# Fitting an antibody to the helices of a DUF2524 protein

An exposed helical surface poses an awkward chemical problem. Greasy side chains sit beside charged and polar ones, so a binder that covers the former risks stripping water from the latter. The site here, on a DUF2524 domain-containing protein from Peribacillus deserti, had just such a mixture.

Target sequence: MATHESVENFLKQCEETLSAAHEQFQDGSLQEHYNDDVYTHAQARVEMTVNELERLKRSADGQQRYQLDRMRLRLQDIQNDMILLDH

Starting antibody Fv: VH: QVQLQESGPGLVKPSETLSLTCTVSGGSISNSFYAWGWIRQPPGKGLEWIGSIRSSGSTNYNPSLKSRVTISVDTSKNQFSLKMNSMTAADTAVYYCARYHKQYDKATGEPVPGPADYWGQGTLVTVSS VL: QSALTQPPSVSGAPGQRVAISCTGSSANIGAGYDVHWYQQLPRTAPKLLIYGNSKRPSGVPDRFSGSQSGTSASLVITGLQPEDEADYFCQSWDSSLNAVVFGTGTKVTVL

Predicted starting complex, target first:
């Protein structure tokens, strides 16, 4: 069951995941030799976070679900960017 | 390799509207992790950010210019454009287009323009009668 | 006017060290927004030199380094070369203006 506190804490975790992923994406695009295990780890964290978001959403109320849906769009946006980066 | 090229008139009469286009090659303007910006530099002076646009159409503008600036994107042509109304002699400058990386601020979590990694060569726009 | 202040000029002989300050405020650098640096050679477009306060993109020699502390940032050039003679600009985001801001620019002269 989702509570206000549990969704709020998860959204903060999502912000941290986004921040780390954006940094790895930026470094991958501005640095030569893209083949980096840290980049791949950040991709995995994004994927795992999206999966957890979907699980939490199943028990969320309408306002919580709206917040989670908006966060999912942000996570999937960086996920797509990381896949598309030519390295 | 990604390349940006400004095009448009080099001479504009006072009170008229400047219209510039930036053509992107070697990369897609539709890529959502970039923003596409306009910067100007009066001769012998510093850089002034004009504004930026993402492929979604979302814009950010320098508040000192916002009332007379419109930036637009045409993804089918891989181009973005600047319109600036009511030009005066003070607007004489080299106009650059540039590609900005999105950067997320650690304090706010919001997307903001980060570093500009590719710049056009610049086009001089002179405002004179 | 610019929200970020730089000295108008600095100079050094070949092989020397020069430093360029970029002074901001609590609305930009002091709010935690990264500082980026650009080199502008005469009659050319700016080129990204440093991003994320201290990171170098590919192709930028390691004699260029950046740092940030408090509301200010610094670009250091060691082993100064004649080709480093250029204008240098810092950039940050400013949350009070909701705008990108550039520094006032610094001309580096190699003696």
């Amino acid at each position: 069951m989702a509570t206000h506190e549990s969704v709020e804490n998860f959204l903060k975790q999502c912000e941290e995941t986004l921040s780390a992923a954006h940094e790895q994406f930026q470094d991958g695009s501005l640095q030569e030799h893209y083949n980096d295990d840290v980049y791949t780890h950040a991709q995995a964290r994004v994927e795992m976070t999206v999966n957890e978001l979907e699980r939490l959403k199943r028990s969320a109320d309408g306002q919580q679900r709206y917040q989670l849906d908006r966060m999912r769009l942000r996570l999937q946006d960086i996920q797509n960017d990381m896949i598309l980066l030519d390295h | 390799q990604v390349q940006l090229q400004e095009s448009g008139p080099g001479l504009v009469k006072p009170s008229e509207t400047l219209s510039l286009t930036c053509t992107v090659s070697g990369g897609s303007i539709s890529n959502s992790f970039y923003a596409w910006g306009w910067i100007r530099q009066p001769p012998g002076k510093g850089l002034e950010w004009i504004g930026s646009i993402r492929s979604s159409g979302s814009t950010n503008y320098n508040p000192s210019l916002k009332s007379r600036v419109t930036i637009s994107v045409d993804t089918s042509k891989n181009q973005f454009s600047l319109k600036m109304n009511s030009m005066t002699a003070a607007d004489t400058a080299v106009y650059y287009c540039a590609r900005y990386h999105k950067q997320y601020d650690k304090a706010t979590g919001e997307p903001v323009p980060g570093p500009a990694d590719y710049w056009g060569q610049g086009t001089l726009v002179t405002v004179s009668s | 006017q610019s929200a970020l202040t730089q000295p108008p000029s600095v100079s050094g002989a070949p092989g020397q060290r020069v430093a360029i300050s970029c002074t901001g405020s609590s609305a930009n650098i002091g709010a935690g927004y990264d500082v980026h640096w650009y080199q502008q050679l005469p009659r050319t477009a700016p080129k990204l030199l440093i991003y994320g306060n201290s990171k170098r993109p590919s192709g930028v020699p390691d004699r260029f380094s950046g740092s940030q502390s408090g509301t200010s940032a610094s670009l250091v050039i060691t082993g100064l070369q004649p080709e480093d003679e250029a204008d240098y600009f810092c950039q940050s985001w400013d949350s009070s203006l909701n705008a990108v801001v550039f520094g006032t620019g610094t001309k580096v002269t190699v003696l």

All structures and changes in binding were computed, with none measured in a laboratory. At each step, a script made replacements in the incumbent, the best design so far. Numbering runs sequentially along each chain, and residues without a heavy-chain or light-chain label belong to the target.

## The heavy-chain loops and the light-chain flank

The first step combined heavy-chain Y104L and G109Q with light-chain K55Y, and the modelled interaction became much weaker. Heavy-chain Y104 had rested on target H22, heavy-chain G109 had grazed R74, and light-chain K55 had formed salt bridges with E23 and D27. Losing the ring or the positive charge could have hurt, but the variant had no reliable pose and the effects could not be separated. The starting design stayed.

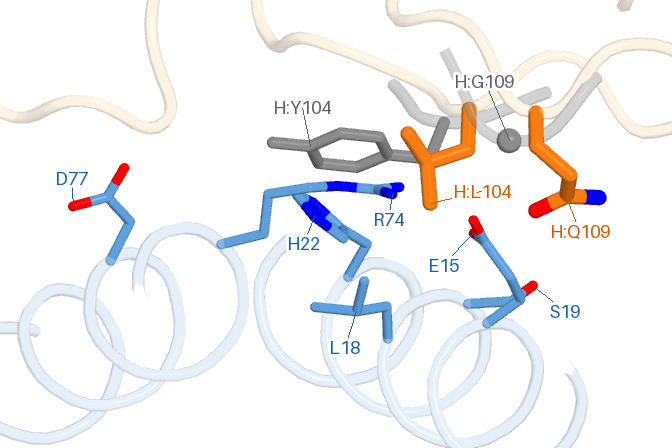
Heavy-chain Y104L and G109Q near target H22 and R74, with old side chains gray, new ones orange and target residues blue. These views use one predicted model apiece and draw its polar contacts as dashes; a bond that most other predictions lack is treated as absent in the text.

Heavy-chain H101F, in CDR-H3, strengthened the modelled interaction and was carried forward. Histidine had hydrogen-bonded to target S29 and leaned on L30. Phenylalanine gave up that bond but lay against F25, Q26, S29 and L30, suggesting that broad nonpolar contact was worth more here. In CDR-H1, heavy-chain N31 gained contact with D81, while heavy-chain S32 settled against D77 and switched its hydrogen bond to that residue's backbone.

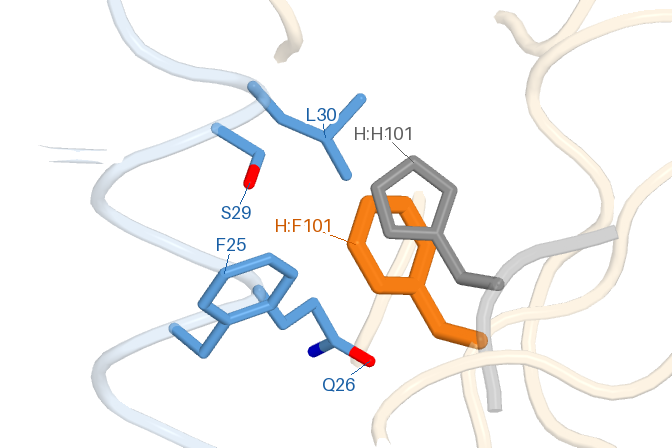
Heavy-chain H101F with target F25, Q26, S29 and L30.

Heavy-chain S32I and Q103S, together with light-chain Y51T, left the modelled interaction far weaker and were dropped. All three original residues had made hydrogen bonds: the serine to target D77 and D81, the glutamine to Q26, and the tyrosine to D27 and Q31. Isoleucine has no hydroxyl, and the other replacements were probably too short to reach their partners. No dependable pose emerged to confirm this.

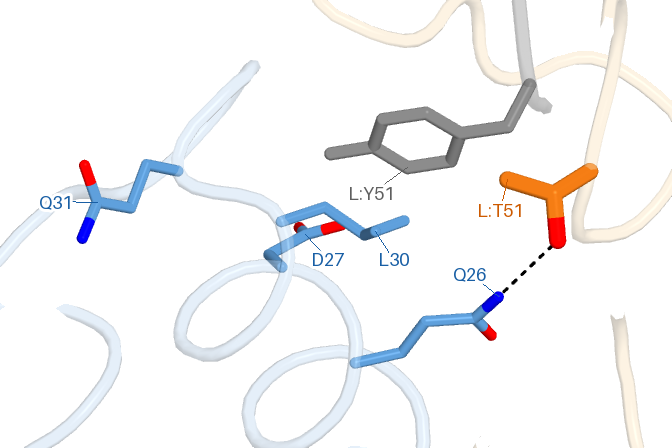
Light-chain Y51T with target Q26, D27, L30 and Q31.

With heavy-chain K102Y, the modelled interaction weakened, so lysine stayed. Although it had paired with target D77 in the starting design, in the incumbent it only brushed H22, as did tyrosine. Elsewhere, heavy-chain S32 lost its packing against D77 and heavy-chain Q103 its hydrogen bond to Q26, suggesting an indirect cost.

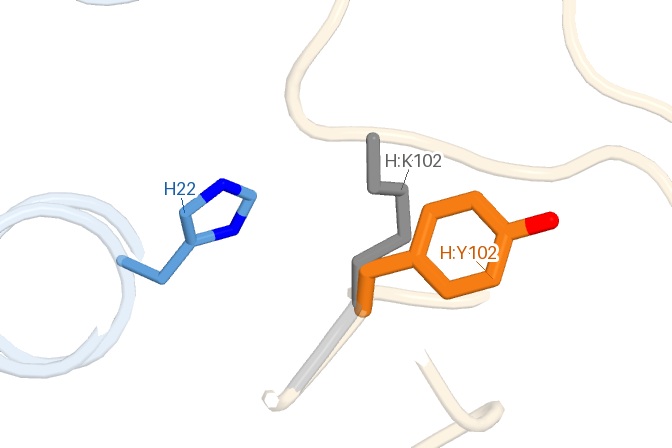
Heavy-chain K102Y beside target H22.

## The patch around target F25

The next step joined heavy-chain Y34F and F101V to light-chain D34N, and the modelled interaction weakened sharply. Both heavy-chain rings had touched target F25, whereas the light-chain aspartate had no consistent partner. Valine would cover less surface than phenylalanine, but the variant could not be placed reliably and no single replacement could be blamed. The incumbent held.

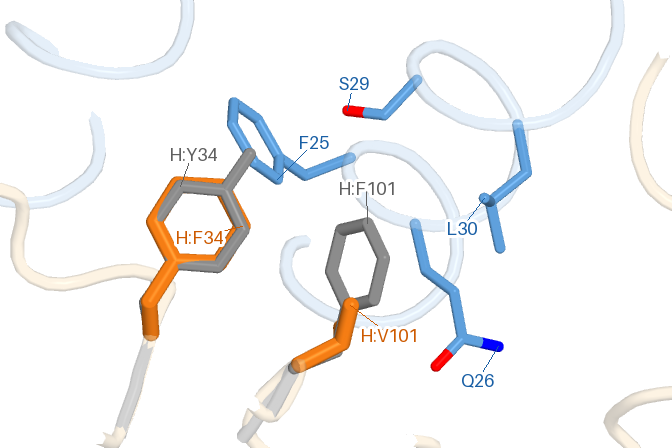
Heavy-chain F101V and Y34F laid onto the earlier pose, with target F25, Q26, S29 and L30.

Heavy-chain F33T and Y104H plus light-chain K55Y also gave a much weaker modelled interaction, with no trustworthy pose, and were discarded. Heavy-chain F33 had nestled among target H22, F25, I78, D81 and M82, a spread that little threonine was unlikely to span. The other replacements changed the ring facing S19 and H22 and removed the charge paired with E23 and D27, so they may have contributed too.

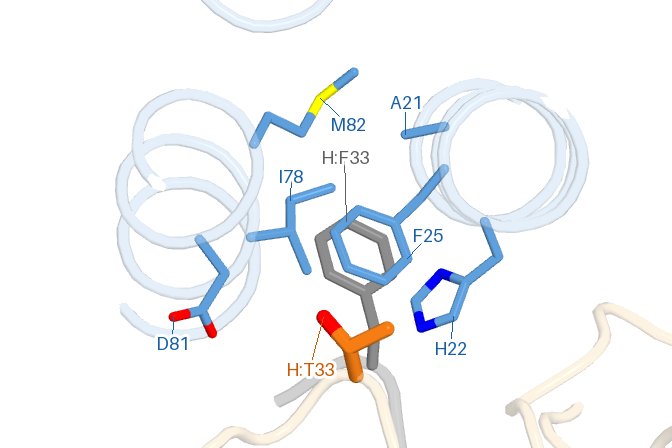
Heavy-chain F33T laid onto the earlier pose, with target H22, F25, I78, D81 and M82.

On its own, heavy-chain Y34F made the modelled interaction far weaker, and tyrosine was retained. The ring still met target F25, yet heavy-chain S32 lost its hold on D77 and heavy-chain Q103 its hydrogen bond to Q26. The missing hydroxyl may have helped organize the loops, though the residue's own target contacts did not explain so large an effect.

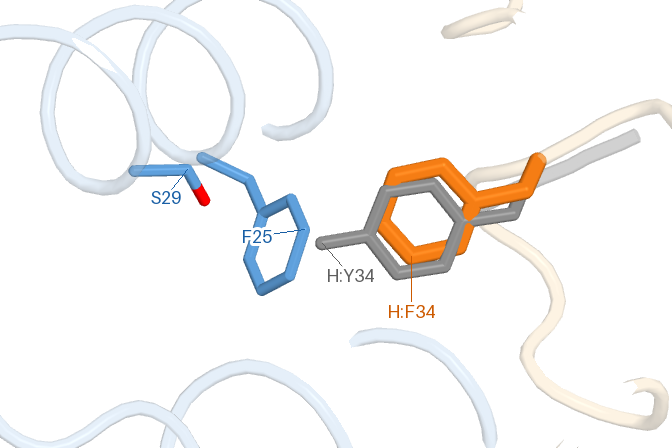
Heavy-chain Y34F with target F25 and S29.

Heavy-chain F101A weakened the modelled interaction and was not kept. Where phenylalanine had covered target F25, Q26, S29 and L30, alanine made no lasting contact. The pose shifted, bringing light-chain K55 against E23 but costing CDR-H1 contacts with D77 and D81. A methyl group was apparently too small to fill this space.

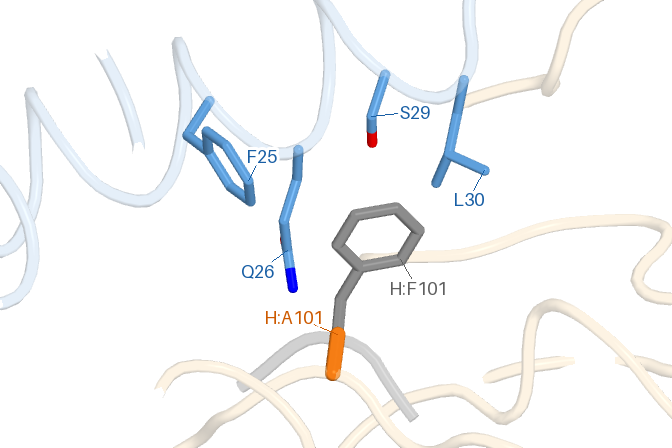
Heavy-chain F101A with target F25, Q26, S29 and L30.

## Target H22 and the surrounding loops

Heavy-chain P111L produced a stronger modelled interaction and joined the incumbent. Proline had made no regular contact with the target, whereas leucine reached H22, although heavy-chain D117 lost contact with L30 in this model. The branched side chain probably added useful packing, and removing proline may also have let CDR-H3 adjust.

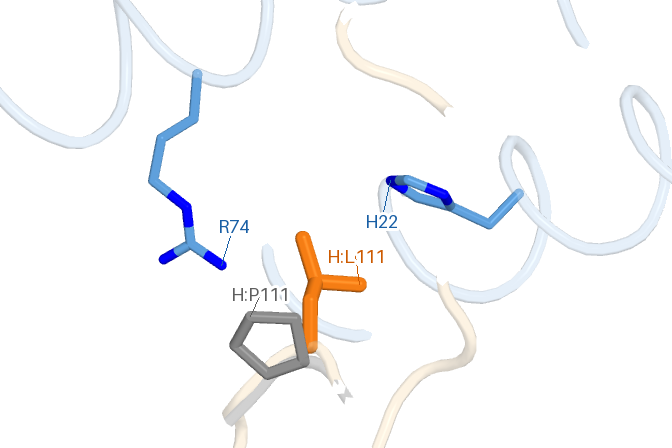
Heavy-chain P111L with target H22 and R74.

After heavy-chain Y34L, the modelled interaction was much weaker, and tyrosine again stayed. Leucine lost the contact with target F25, and the antibody adopted a different pose. Since phenylalanine had also fared badly, hydrophobicity alone seemed insufficient at this position.

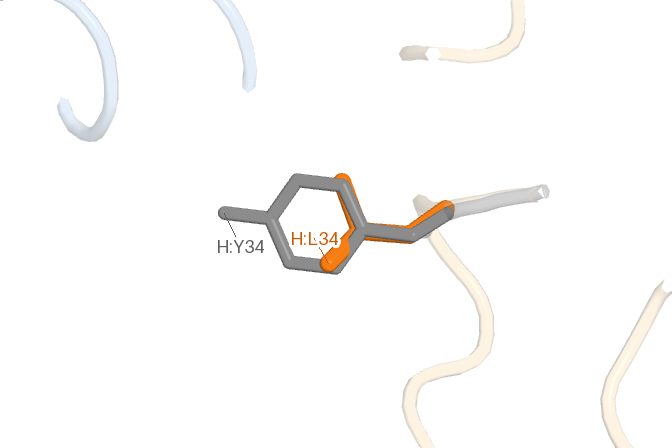
Heavy-chain Y34L, with the old binder laid onto the new pose and no target residue close enough to draw.

Heavy-chain N60Y, in CDR-H2, left the modelled interaction essentially unchanged and was not adopted. Neither side chain engaged the target consistently, so the added ring presumably had nothing to work on.

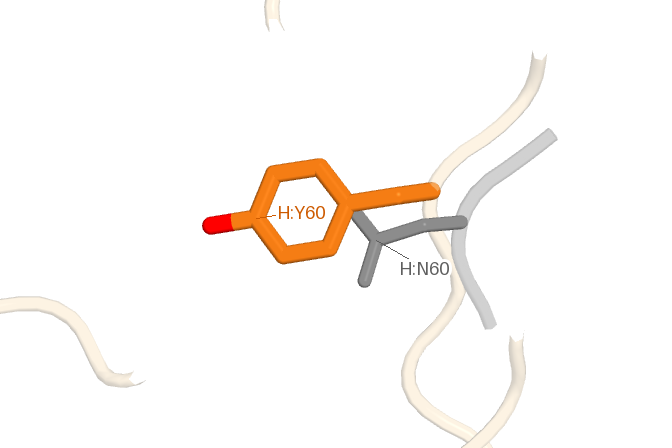
Heavy-chain N60Y, with no target residue near enough to show.

## The light-chain edge

Light-chain Y33N, D34N and S58K together strengthened the modelled interaction, and all were carried forward. The first two positions had no persistent target contact before or after. Light-chain K58 kept serine's backbone-to-backbone hydrogen bond with target L30 and its packing against E32. A positive charge near that glutamate might have helped, but no salt bridge appeared, and heavy-chain F33 lost a contact with A21. The contacts did not explain the gain, which belonged to the group as a whole.

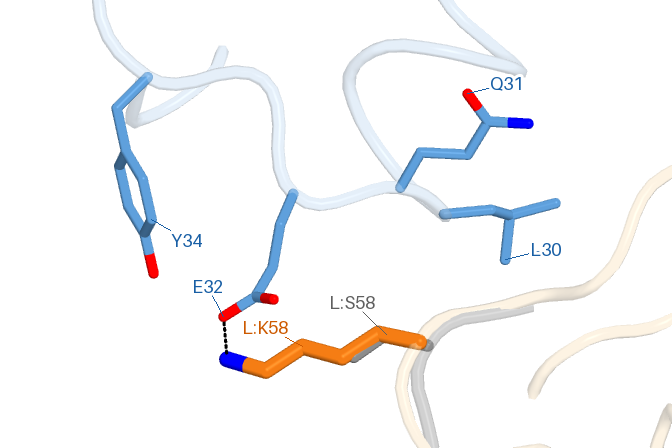
Light-chain S58K with target L30, Q31, E32 and Y34.

## Between target F25 and D81

Heavy-chain F33Y greatly weakened the modelled interaction and was set aside. Tyrosine kept target F25 and D81 but lost H22, I78 and M82. Heavy-chain N31 and S32 also let go of D81. The extra hydroxyl probably fitted poorly in this snug, largely nonpolar space, displacing the ring and its neighbours.

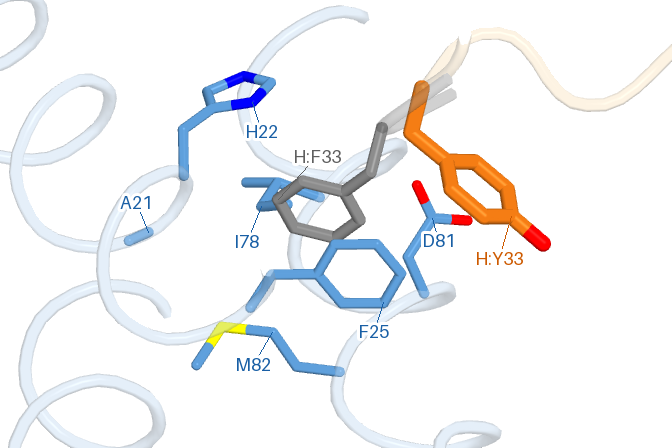
Heavy-chain F33Y with target H22, F25, I78, D81 and M82.

Combining heavy-chain N31E, F33Q and D117F made the modelled interaction far weaker, leaving the incumbent in place. Glutamate lost asparagine's contact with target D81, perhaps through charge repulsion. Glutamine retained only F25 and D81, while the new phenylalanine touched L30, as aspartate did in the incumbent. Heavy-chain S32 lost its backbone hydrogen bond to D81, heavy-chain L111 left H22, and light-chain L48 left L30. How much each replacement contributed was unclear.

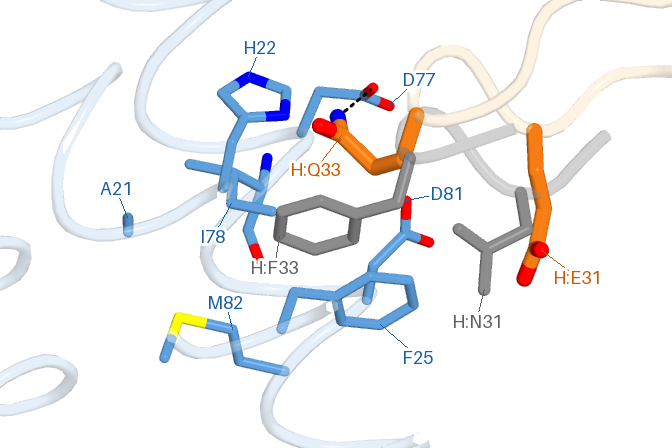
Heavy-chain F33Q and N31E with target H22, F25, D77, I78, D81 and M82.

Heavy-chain F33K likewise yielded a much weaker modelled interaction and was rejected. Lysine touched target F25 and D81 without forming a salt bridge, and missed H22, I78 and M82. Neighbouring contacts with D81 thinned, and heavy-chain L111 lost H22. A flexible, charged chain seemed a poor substitute for a flat, nonpolar ring, even beside an aspartate.

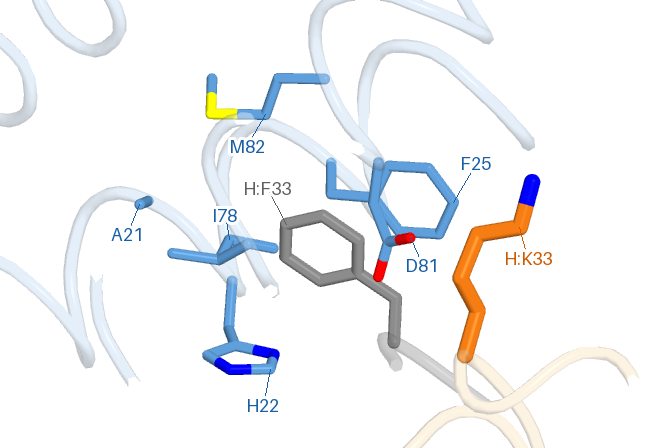
Heavy-chain F33K with target H22, F25, I78, D81 and M82.

## The whole interface

The best design carried heavy-chain H101F and P111L with light-chain Y33N, D34N and S58K. Its modelled interaction was far stronger than the starting design's, and its interface was predicted with confidence.

Final sequence: VH: QVQLQESGPGLVKPSETLSLTCTVSGGSISNSFYAWGWIRQPPGKGLEWIGSIRSSGSTNYNPSLKSRVTISVDTSKNQFSLKMNSMTAADTAVYYCARYFKQYDKATGELVPGPADYWGQGTLVTVSS VL: QSALTQPPSVSGAPGQRVAISCTGSSANIGAGNNVHWYQQLPRTAPKLLIYGNSKRPKGVPDRFSGSQSGTSASLVITGLQPEDEADYFCQSWDSSLNAVVFGTGTKVTVL

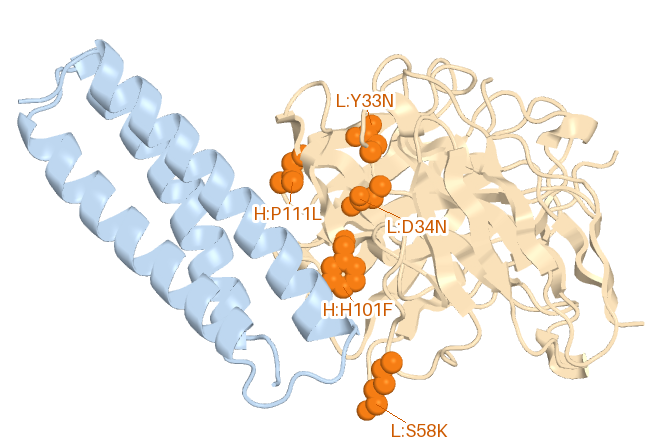
The final complex, with the target pale blue, the binder pale orange and side chains that differ from the start as orange spheres.

The predictions favored an aromatic centre: phenylalanine at heavy-chain 33 to bridge target H22 and F25 to I78 and M82, tyrosine at heavy-chain 34 against F25, and phenylalanine at heavy-chain 101 across the surface from F25 to L30. Leucine at heavy-chain 111 added packing on H22, which heavy-chain Y104 also touched.

Around that centre, the favored designs supplied polar partners, though these were never tested singly. Heavy-chain S32 hydrogen-bonded to target D77 and D81, light-chain Y51 did so to D27 and Q31, and light-chain K55 offered D27 a positive charge. Light-chain L48 and P57 covered L30, whose backbone bonded to that of light-chain K58.

The predictions argued against shrinking heavy-chain F101, swapping heavy-chain K102 for tyrosine, or putting polar groups at heavy-chain 33. Above all, they discouraged treating phenylalanine and tyrosine as interchangeable: adding a hydroxyl at heavy-chain 33 and removing one at heavy-chain 34 each made the modelled interaction far weaker.